Scientist: The target is a DUF922 domain-containing protein from Sphingomonadales, possibly just one domain of it.

Target sequence: MSFILALTLSAMADVPAIPVTEHRTRLDHSGRSLEIHYRGQVSLVTRQIGSVTKAGTPSTLRCLWRADIDLRREAQSGAGVRLARGIDREGVLEGSRSGWCDAHRTSIAREVAGRADQIQAQVRALAQEDHDMLKSEFERTTGNRDG

Starting minibinder: QNDDDLIGLLSEKENLENGKAKFYAWVKENGKLKPVQVSKSVFKKLYEKYKDNPKILTLEDVKELQ

The two are predicted to dock like this:
């Protein structure tokens, strides 16, 4: 008669979901209006590091982690021009844990979810930074000198 | 650690919205460490092979397990 050990692997349902961040805005440029939609996805990057002792027992194992934002921008004008861009920001949150990454994955995810307001602030900053690039892309796309 | 004994690191990038993950092995090529995307199967083989005897990976090390 075994314990139902699979039931002791924990309920993963109580880790808060990180909300998908969306940001909509409008840019008026050269007498034309662009509707802009930013959608951010957060990724957790982990990297196992450390030294193994001569006895084969890890003595300095650390799990480095960071949260990255992958932001997608889609801008549209009423003339049917669509301008899409991927915008990445690595390491908006960073940290480490002692030991194996596999042992800490849930607690790291909880920490990232608990800092959602910092993530949203980074999305808004990236969107603001994107405006000059978007203007340049729009000028190149509509910059037929004869048209 | 920034010496020749620094292990070739395995990293995982997980999209927290949908749980999809990408797996990477860091290899030294032309004096630089750079990430090479690998399958989950290759990632696990690299982890099991090197977790107790880490080394900086080469592209050949990754290819050997594919």
């Amino acid at each position: 008669m075994s314990f139902i050990l699979a039931l002791t692997l924990s309920a993963m349902a109580d880790v808060p979901a990180i909300p998908v961040t969306e940001h909509r805005t409008r840019l008026d440029h050269s007498g034309r209006s662009l509707e802009i939609h930013y959608r951010g996805q957060v990724s957790l990057v982990t990297r196992q590091i450390g030294s193994v002792t001569k006895a084969g027992t890890p003595s300095t194992l650390r799990c480095l982690w960071r949260a990255d934002i992958d932001l997608r921008r889609e801008a549209q004008s009423g003339a049917g021009v669509r301008l899409a861009r991927g915008i990445d920001r690595e390491g908006v949150l960073e940290g480490s844990r002692s030991g194996w990454c596999d042992a800490h994955r849930t607690s790291i995810a909880r920490e990232v979810a608990g800092r959602a307001d910092q993530i949203q602030a980074q999305v808004r900053a990236l969107a603001q930074e994107d405006h000059d690039m978007l203007k340049s892309e729009f000028e190149r796309t509509t910059g037929n000198r004869d048209g | 650690q920034n010496d020749d004994d620094l292990i070739g690191l395995l990293s995982e990038k997980e999209n927290l919205e949908n749980g999809k993950a990408k797996f990477y092995a860091w290899v030294k090529e032309n004096g630089k460490l750079k990430p090479v995307q690998v399958s989950k199967s290759v990632f696990k083989k690299l982890y099991e092979k090197y977790k107790d005897n880490p080394k900086i990976l080469t592209l050949e090390d990754v290819k050997e397990l594919q």

Colleague: All structures and outcomes here are model predictions, so experiments might show something different.

Scientist: The first candidate carries L9T and K13L, in the binder's first strand. L9 grazes target Q48, while K13 lies against target S43 and V45 and forms a salt bridge with D70. What happens?

Colleague: Predicted binding is far weaker, and no reliable pose emerges. Losing the lysine's charge could matter, but the mutations can't be judged separately.

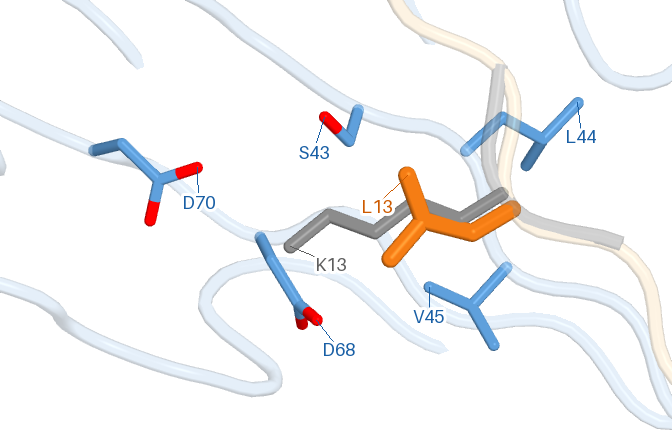
K13L beside target S43, V45 and D70, with the old side chain gray, the new one orange and target residues blue. Here and below, any dashes link polar atoms that lie close in one sampled model; some don't hold up in repeat predictions, and the text doesn't count them.

Scientist: What about K13E with N15Q? Farther along that strand, binder N15 hydrogen-bonds to target Q41.

Colleague: The modelled interface deteriorates sharply, leaving no trustworthy placement. Glutamate at 13 would face the target's acidic D70, so repulsion is plausible, though the longer glutamine may contribute.

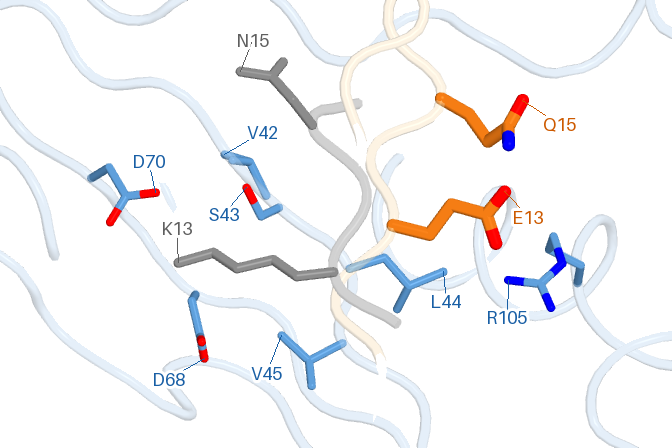
K13E and N15Q overlaid on the earlier pose, near target S43, V45, D68 and D70.

Scientist: Next, N15E joins L16K. In the binder loop after the strand, L16 nestles against target I18, V42, L44 and V112, and its backbone hydrogen-bonds to V42.

Colleague: Predicted binding is much weaker, with no dependable pose. Those target residues form a hydrophobic patch, probably a costly place for lysine's charge. The share due to N15E is unknown.

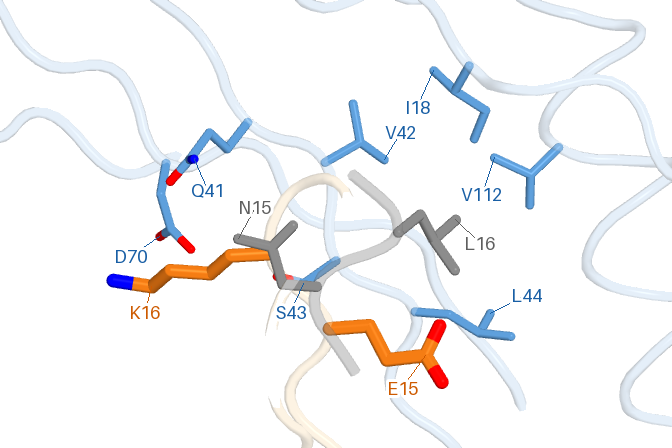
N15E and L16K overlaid on the earlier pose, near target I18, Q41, V42, L44 and V112.

Scientist: And Q1M with L10E? The binder's terminal Q1 hydrogen-bonds to target S51, and L10, in the strand, only brushes target T46, R47 and Q48.

Colleague: The modelled interface deteriorates badly, and the binder's position becomes uncertain. Methionine gives up a polar side chain and glutamate replaces a hydrophobic one, but such modest starting contacts hardly explain the loss.

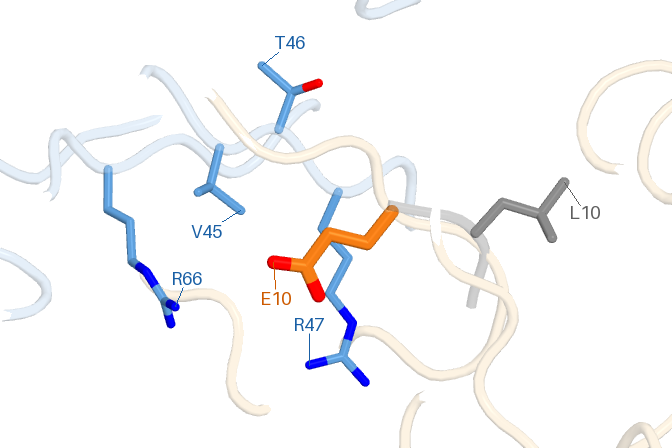
L10E overlaid on the earlier pose, near target V45, T46 and R47.

Scientist: Suppose L9F comes with L16I, changing the binder's light touch on target Q48 and its leucine in the hydrophobic patch.

Colleague: Predicted binding is weaker. The pose shifts, and binder F9 and D5 gain backbone hydrogen bonds to target Q48 and V52, respectively. Binder I16 keeps the V42 backbone bond but packs only against L44 and V112, while binder E17 loses its target contacts. Isoleucine's branching near the backbone may suit the patch less well.

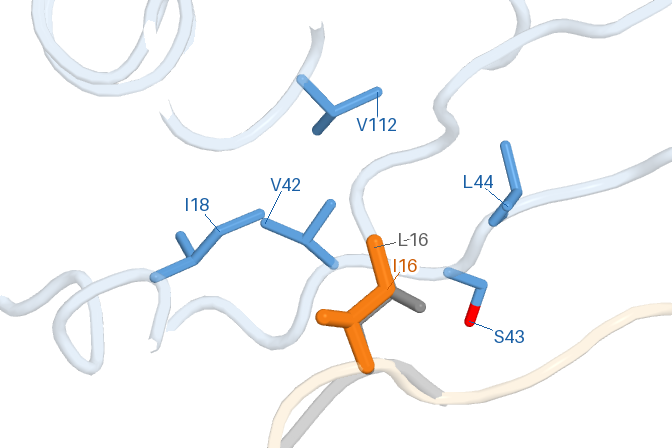
L16I among target I18, V42, L44 and V112.

Scientist: How do E12D and E14N fare? Binder E12 and E14 pair through their backbones with target T46 and L44, and E12 forms a salt bridge with R105 in a target helix.

Colleague: The modelled interface deteriorates greatly, with no credible pose. Aspartate and asparagine are generally poor strand formers, so they may undermine that pairing.

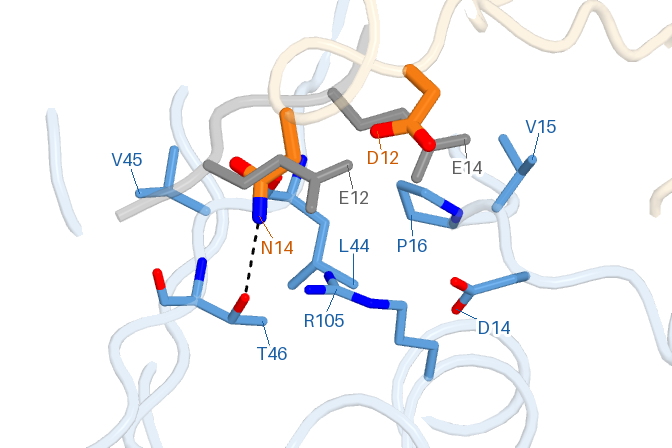
E12D and E14N near target L44, T46 and R105.

Scientist: Now K13I and E14Y, replacing the binder lysine that reaches target D70 and the glutamate paired with target L44.

Colleague: This candidate has weaker predicted binding and a shifted pose. Binder Y14 keeps the backbone bond and leans on target V15 and R105, and binder L6, L16 and E17 add contacts. But I13 holds only target V45, losing S43 and D70. The added contacts may not compensate for that.

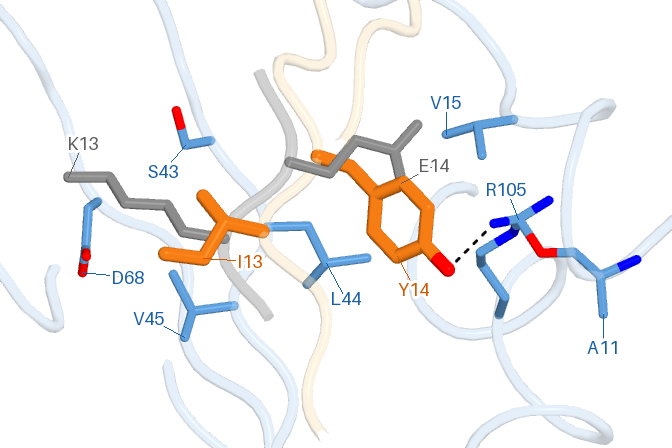
K13I and E14Y near target V15, S43, V45 and R105.

Scientist: What of E12P and P54S? Binder E12 engages target T46 and R105, and P54, in a loop, rests on target V52.

Colleague: Predicted binding is far weaker, and no pose is convincing. Proline lacks the backbone NH used in strand pairing, making it a likely culprit, although P54S isn't tested alone.

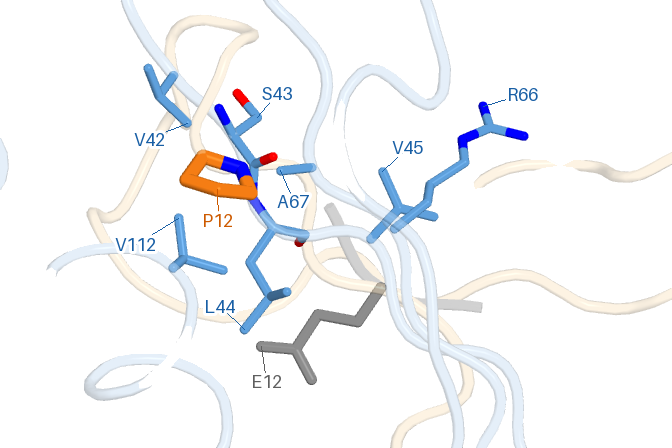
E12P overlaid on the earlier pose, near target S43, L44 and V45.

Scientist: Then L16F with E17R. Next to the leucine in the patch, binder E17 packs against target V20, hydrogen-bonds to Q41 and forms a salt bridge with R39.

Colleague: The modelled interface deteriorates severely, without a settled pose. Phenylalanine may be too bulky for the patch, and arginine would bring positive charge toward target R39.

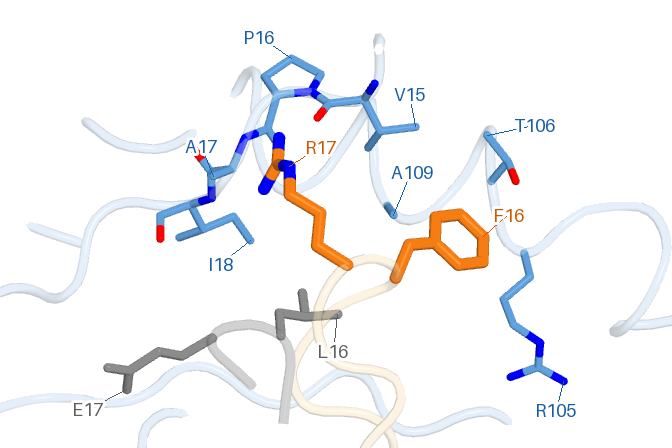
L16F and E17R overlaid on the earlier pose, near target P16, A17 and I18.

Scientist: And if E17R comes with L16Q instead, replacing those same loop residues?

Colleague: Predicted binding is weaker than the incumbent's, though there is a pose, somewhat shifted. Binder Q16 keeps the V42 backbone bond and packs on target I18, V42 and L44, but not V112. Binder I7 gains target V52. Binder R17 sits close to target R39, so repulsion and a more polar residue in the patch could both cost something.

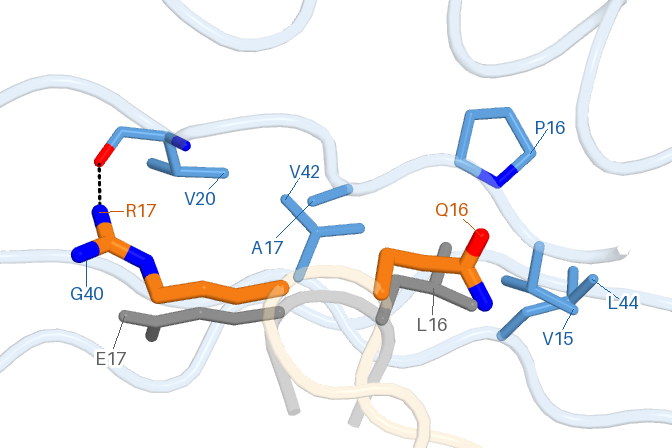
L16Q and E17R near target V20, V42 and L44.

Scientist: Another candidate combines E12P and E14A, at the binder positions paired with target T46 and L44.

Colleague: Much weaker binding is predicted, with no reliable placement. E12P now accompanies a large loss with different partners, which supports the idea that proline disrupts the pairing.

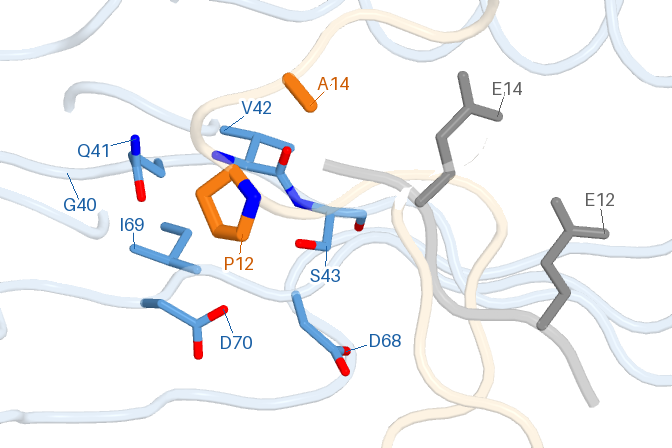
E12P and E14A overlaid on the earlier pose, near target Q41, V42 and S43.

Scientist: Next are I7Y and Y47H. I7, in the binder's strand, packs on target I49, and Y47, in its first helix, on target W100.

Colleague: The modelled interface improves, and this becomes the incumbent. Binder Y7 packs against target G50 and forms a backbone hydrogen bond with it, while H47 stays on W100. Glycine leaves room for an aromatic ring, and the strand pairing appears to extend, but either mutation could be responsible.

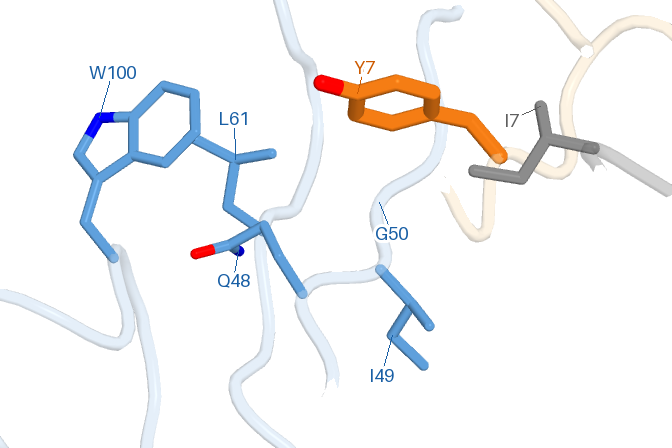
I7Y near target Q48, I49 and G50.

Scientist: On that incumbent, what do L6D and E17A do? Binder L6 skims target G50, and E17 contacts target V20, R39 and Q41.

Colleague: Predicted binding is stronger, so both carry forward. Binder D6 has no persistent target contact. Binder A17 gives up the salt bridge but packs on target P19 and V20, and both it and binder L16 gain backbone bonds to target I18. A small side chain may let the loops lie closer, though its effect isn't isolated.

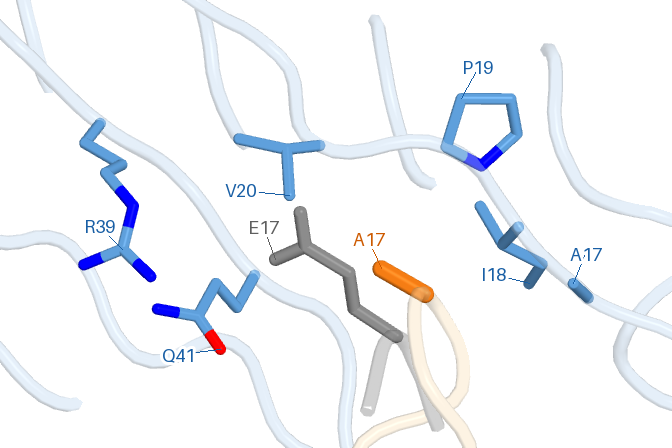
E17A near target I18, P19, V20 and R39.

Scientist: What about D5G alone? That residue of the binder's strand has no lasting target contact in the incumbent.

Colleague: Predicted binding is essentially unchanged, and the incumbent stays. Binder G5 just grazes target G50, so the aspartate side chain seems to contribute little here.

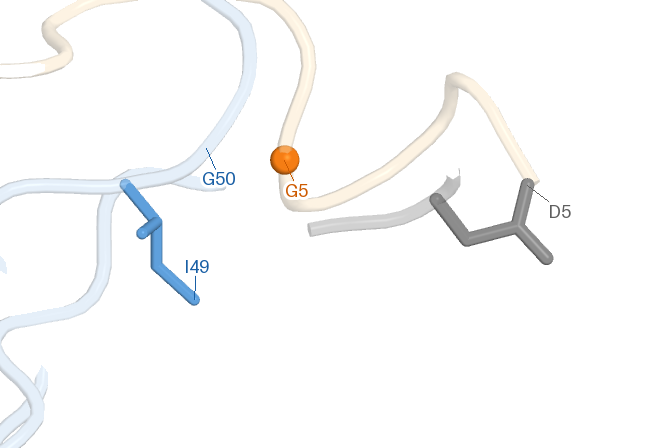
D5G near target I49 and G50, with the old binder overlaid on the new pose.

Scientist: And L10A? Binder L10 now has a backbone hydrogen bond with target Q48.

Colleague: The modelled interface deteriorates. Binder A10 keeps that bond, yet the distant binder A17 loses its hold on target I18 and P19. The local contacts don't explain this; perhaps leucine helps support the binder's own strand.

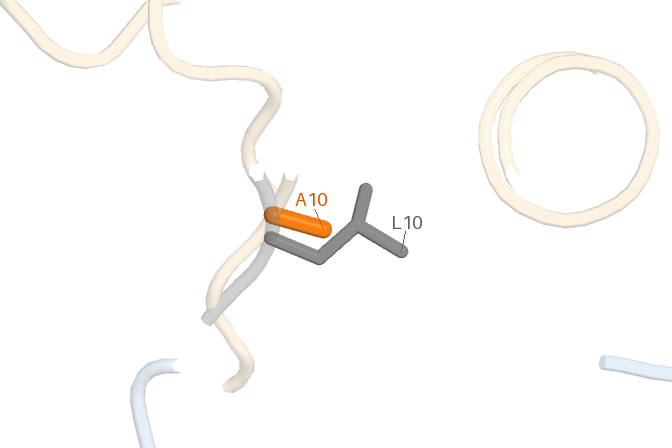
L10A, with no target residue close enough to be drawn.

Scientist: Then G8E, where the binder strand's glycine lightly touches target R47, Q48 and I49.

Colleague: Stronger binding is predicted, making this the incumbent. Binder E8 packs on target R47 and I49 and forms a salt bridge with R47. Binder D6 gains a salt bridge to target R62, and binder L9 settles against target Q48 and W100. Meanwhile binder K13 loses target D70, L16 loses V112, and W26 loses R47. Glutamate probably helps by complementing the arginine and stiffening a flexible spot in the strand.

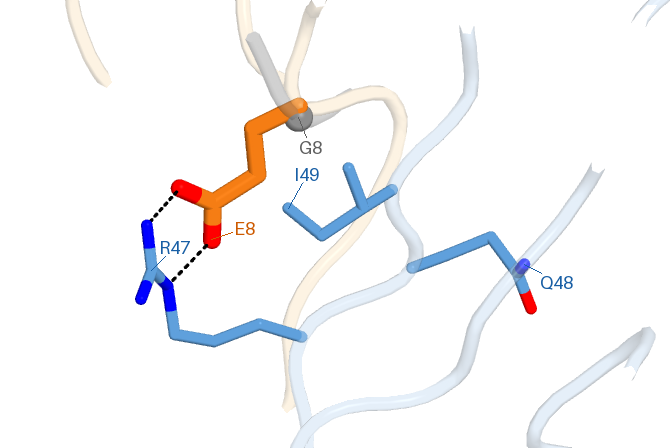
G8E beside target R47, Q48 and I49.

Scientist: How about E12K with K13R? Binder E12 still engages target T46 and R105, while K13 packs on target S43 and V45.

Colleague: The modelled interface holds about level, so the incumbent remains. Binder K12 keeps the T46 backbone bond but faces the like charge of target R105. Binder R13 keeps the packing and forms salt bridges with target D68 and D70, though it nears target R66. Gains and penalties may cancel, and the R105 salt bridge appears dispensable in this combination.

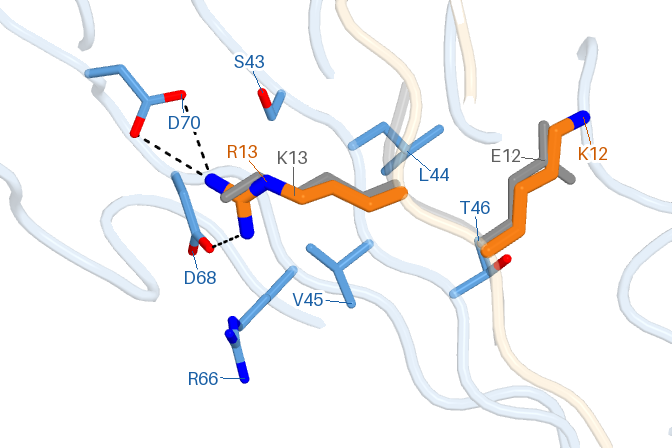
E12K and K13R near target T46, R66, D68 and D70.

Scientist: What do D5E and L10H give? Binder D5 now pairs through its backbone with target V52, as L10 does with Q48.

Colleague: Predicted binding is far weaker. Both backbone bonds survive and binder H10 packs on target Q48, but binder H47 loses a contact with target D102. That hardly explains so large a drop. Every candidate replacing L10 loses ground, which casts suspicion on L10H without clearing D5E.

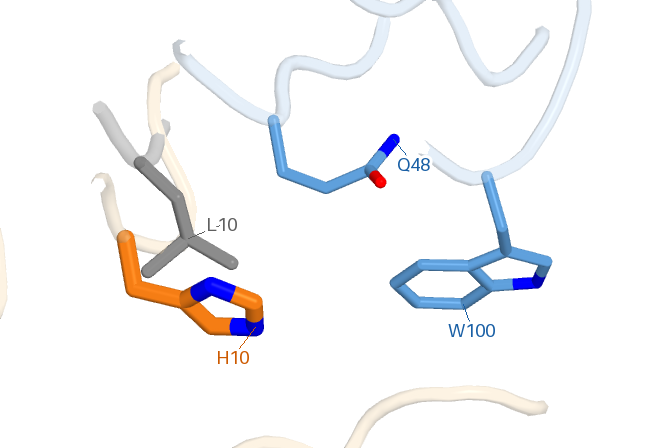
L10H near target Q48 and W100.

Scientist: Which design comes out best overall?

Colleague: The one carrying L6D, I7Y, G8E, E17A and Y47H. Its predicted binding is far stronger than the starting design's, and its interface is modelled with confidence.

Final sequence: QNDDDDYELLSEKENLANGKAKFYAWVKENGKLKPVQVSKSVFKKLHEKYKDNPKILTLEDVKELQ

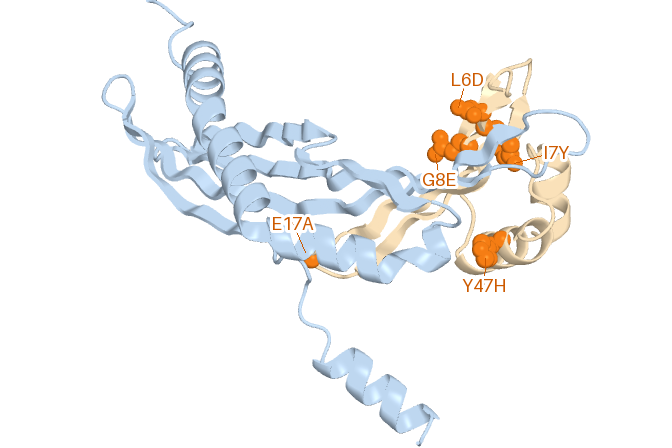
The whole final complex, with the target pale blue, the binder pale orange and side chains that differ from the start as orange spheres.

Scientist: So what does this target want from a binder?

Colleague: The predictions favor a long strand pairing with the target's own, with binder positions 5, 7, 9, 10, 12, 14 and 16 making backbone bonds along the target stretch from V52 to V42. Acidic residues at binder 6 and 8 meet target R62 and R47, with the clearest evidence for E8. Binder 13 seems to suit a long, positive side chain over target S43 and V45, and N15 hydrogen-bonds to target Q41.

They also favor leucine at binder 10, leucine at 16 against target I18, V42 and L44, and a small residue at 17 against target P19 and V20. Binder Y7 covers target G50, while L9, H47 and K51 gather on target W100.

They argue against proline or aspartate at binder 12, charge or extra bulk at 16, arginine at 17, and replacing L10. Most of those warnings come from paired mutations, so only the cost of L10A is isolated.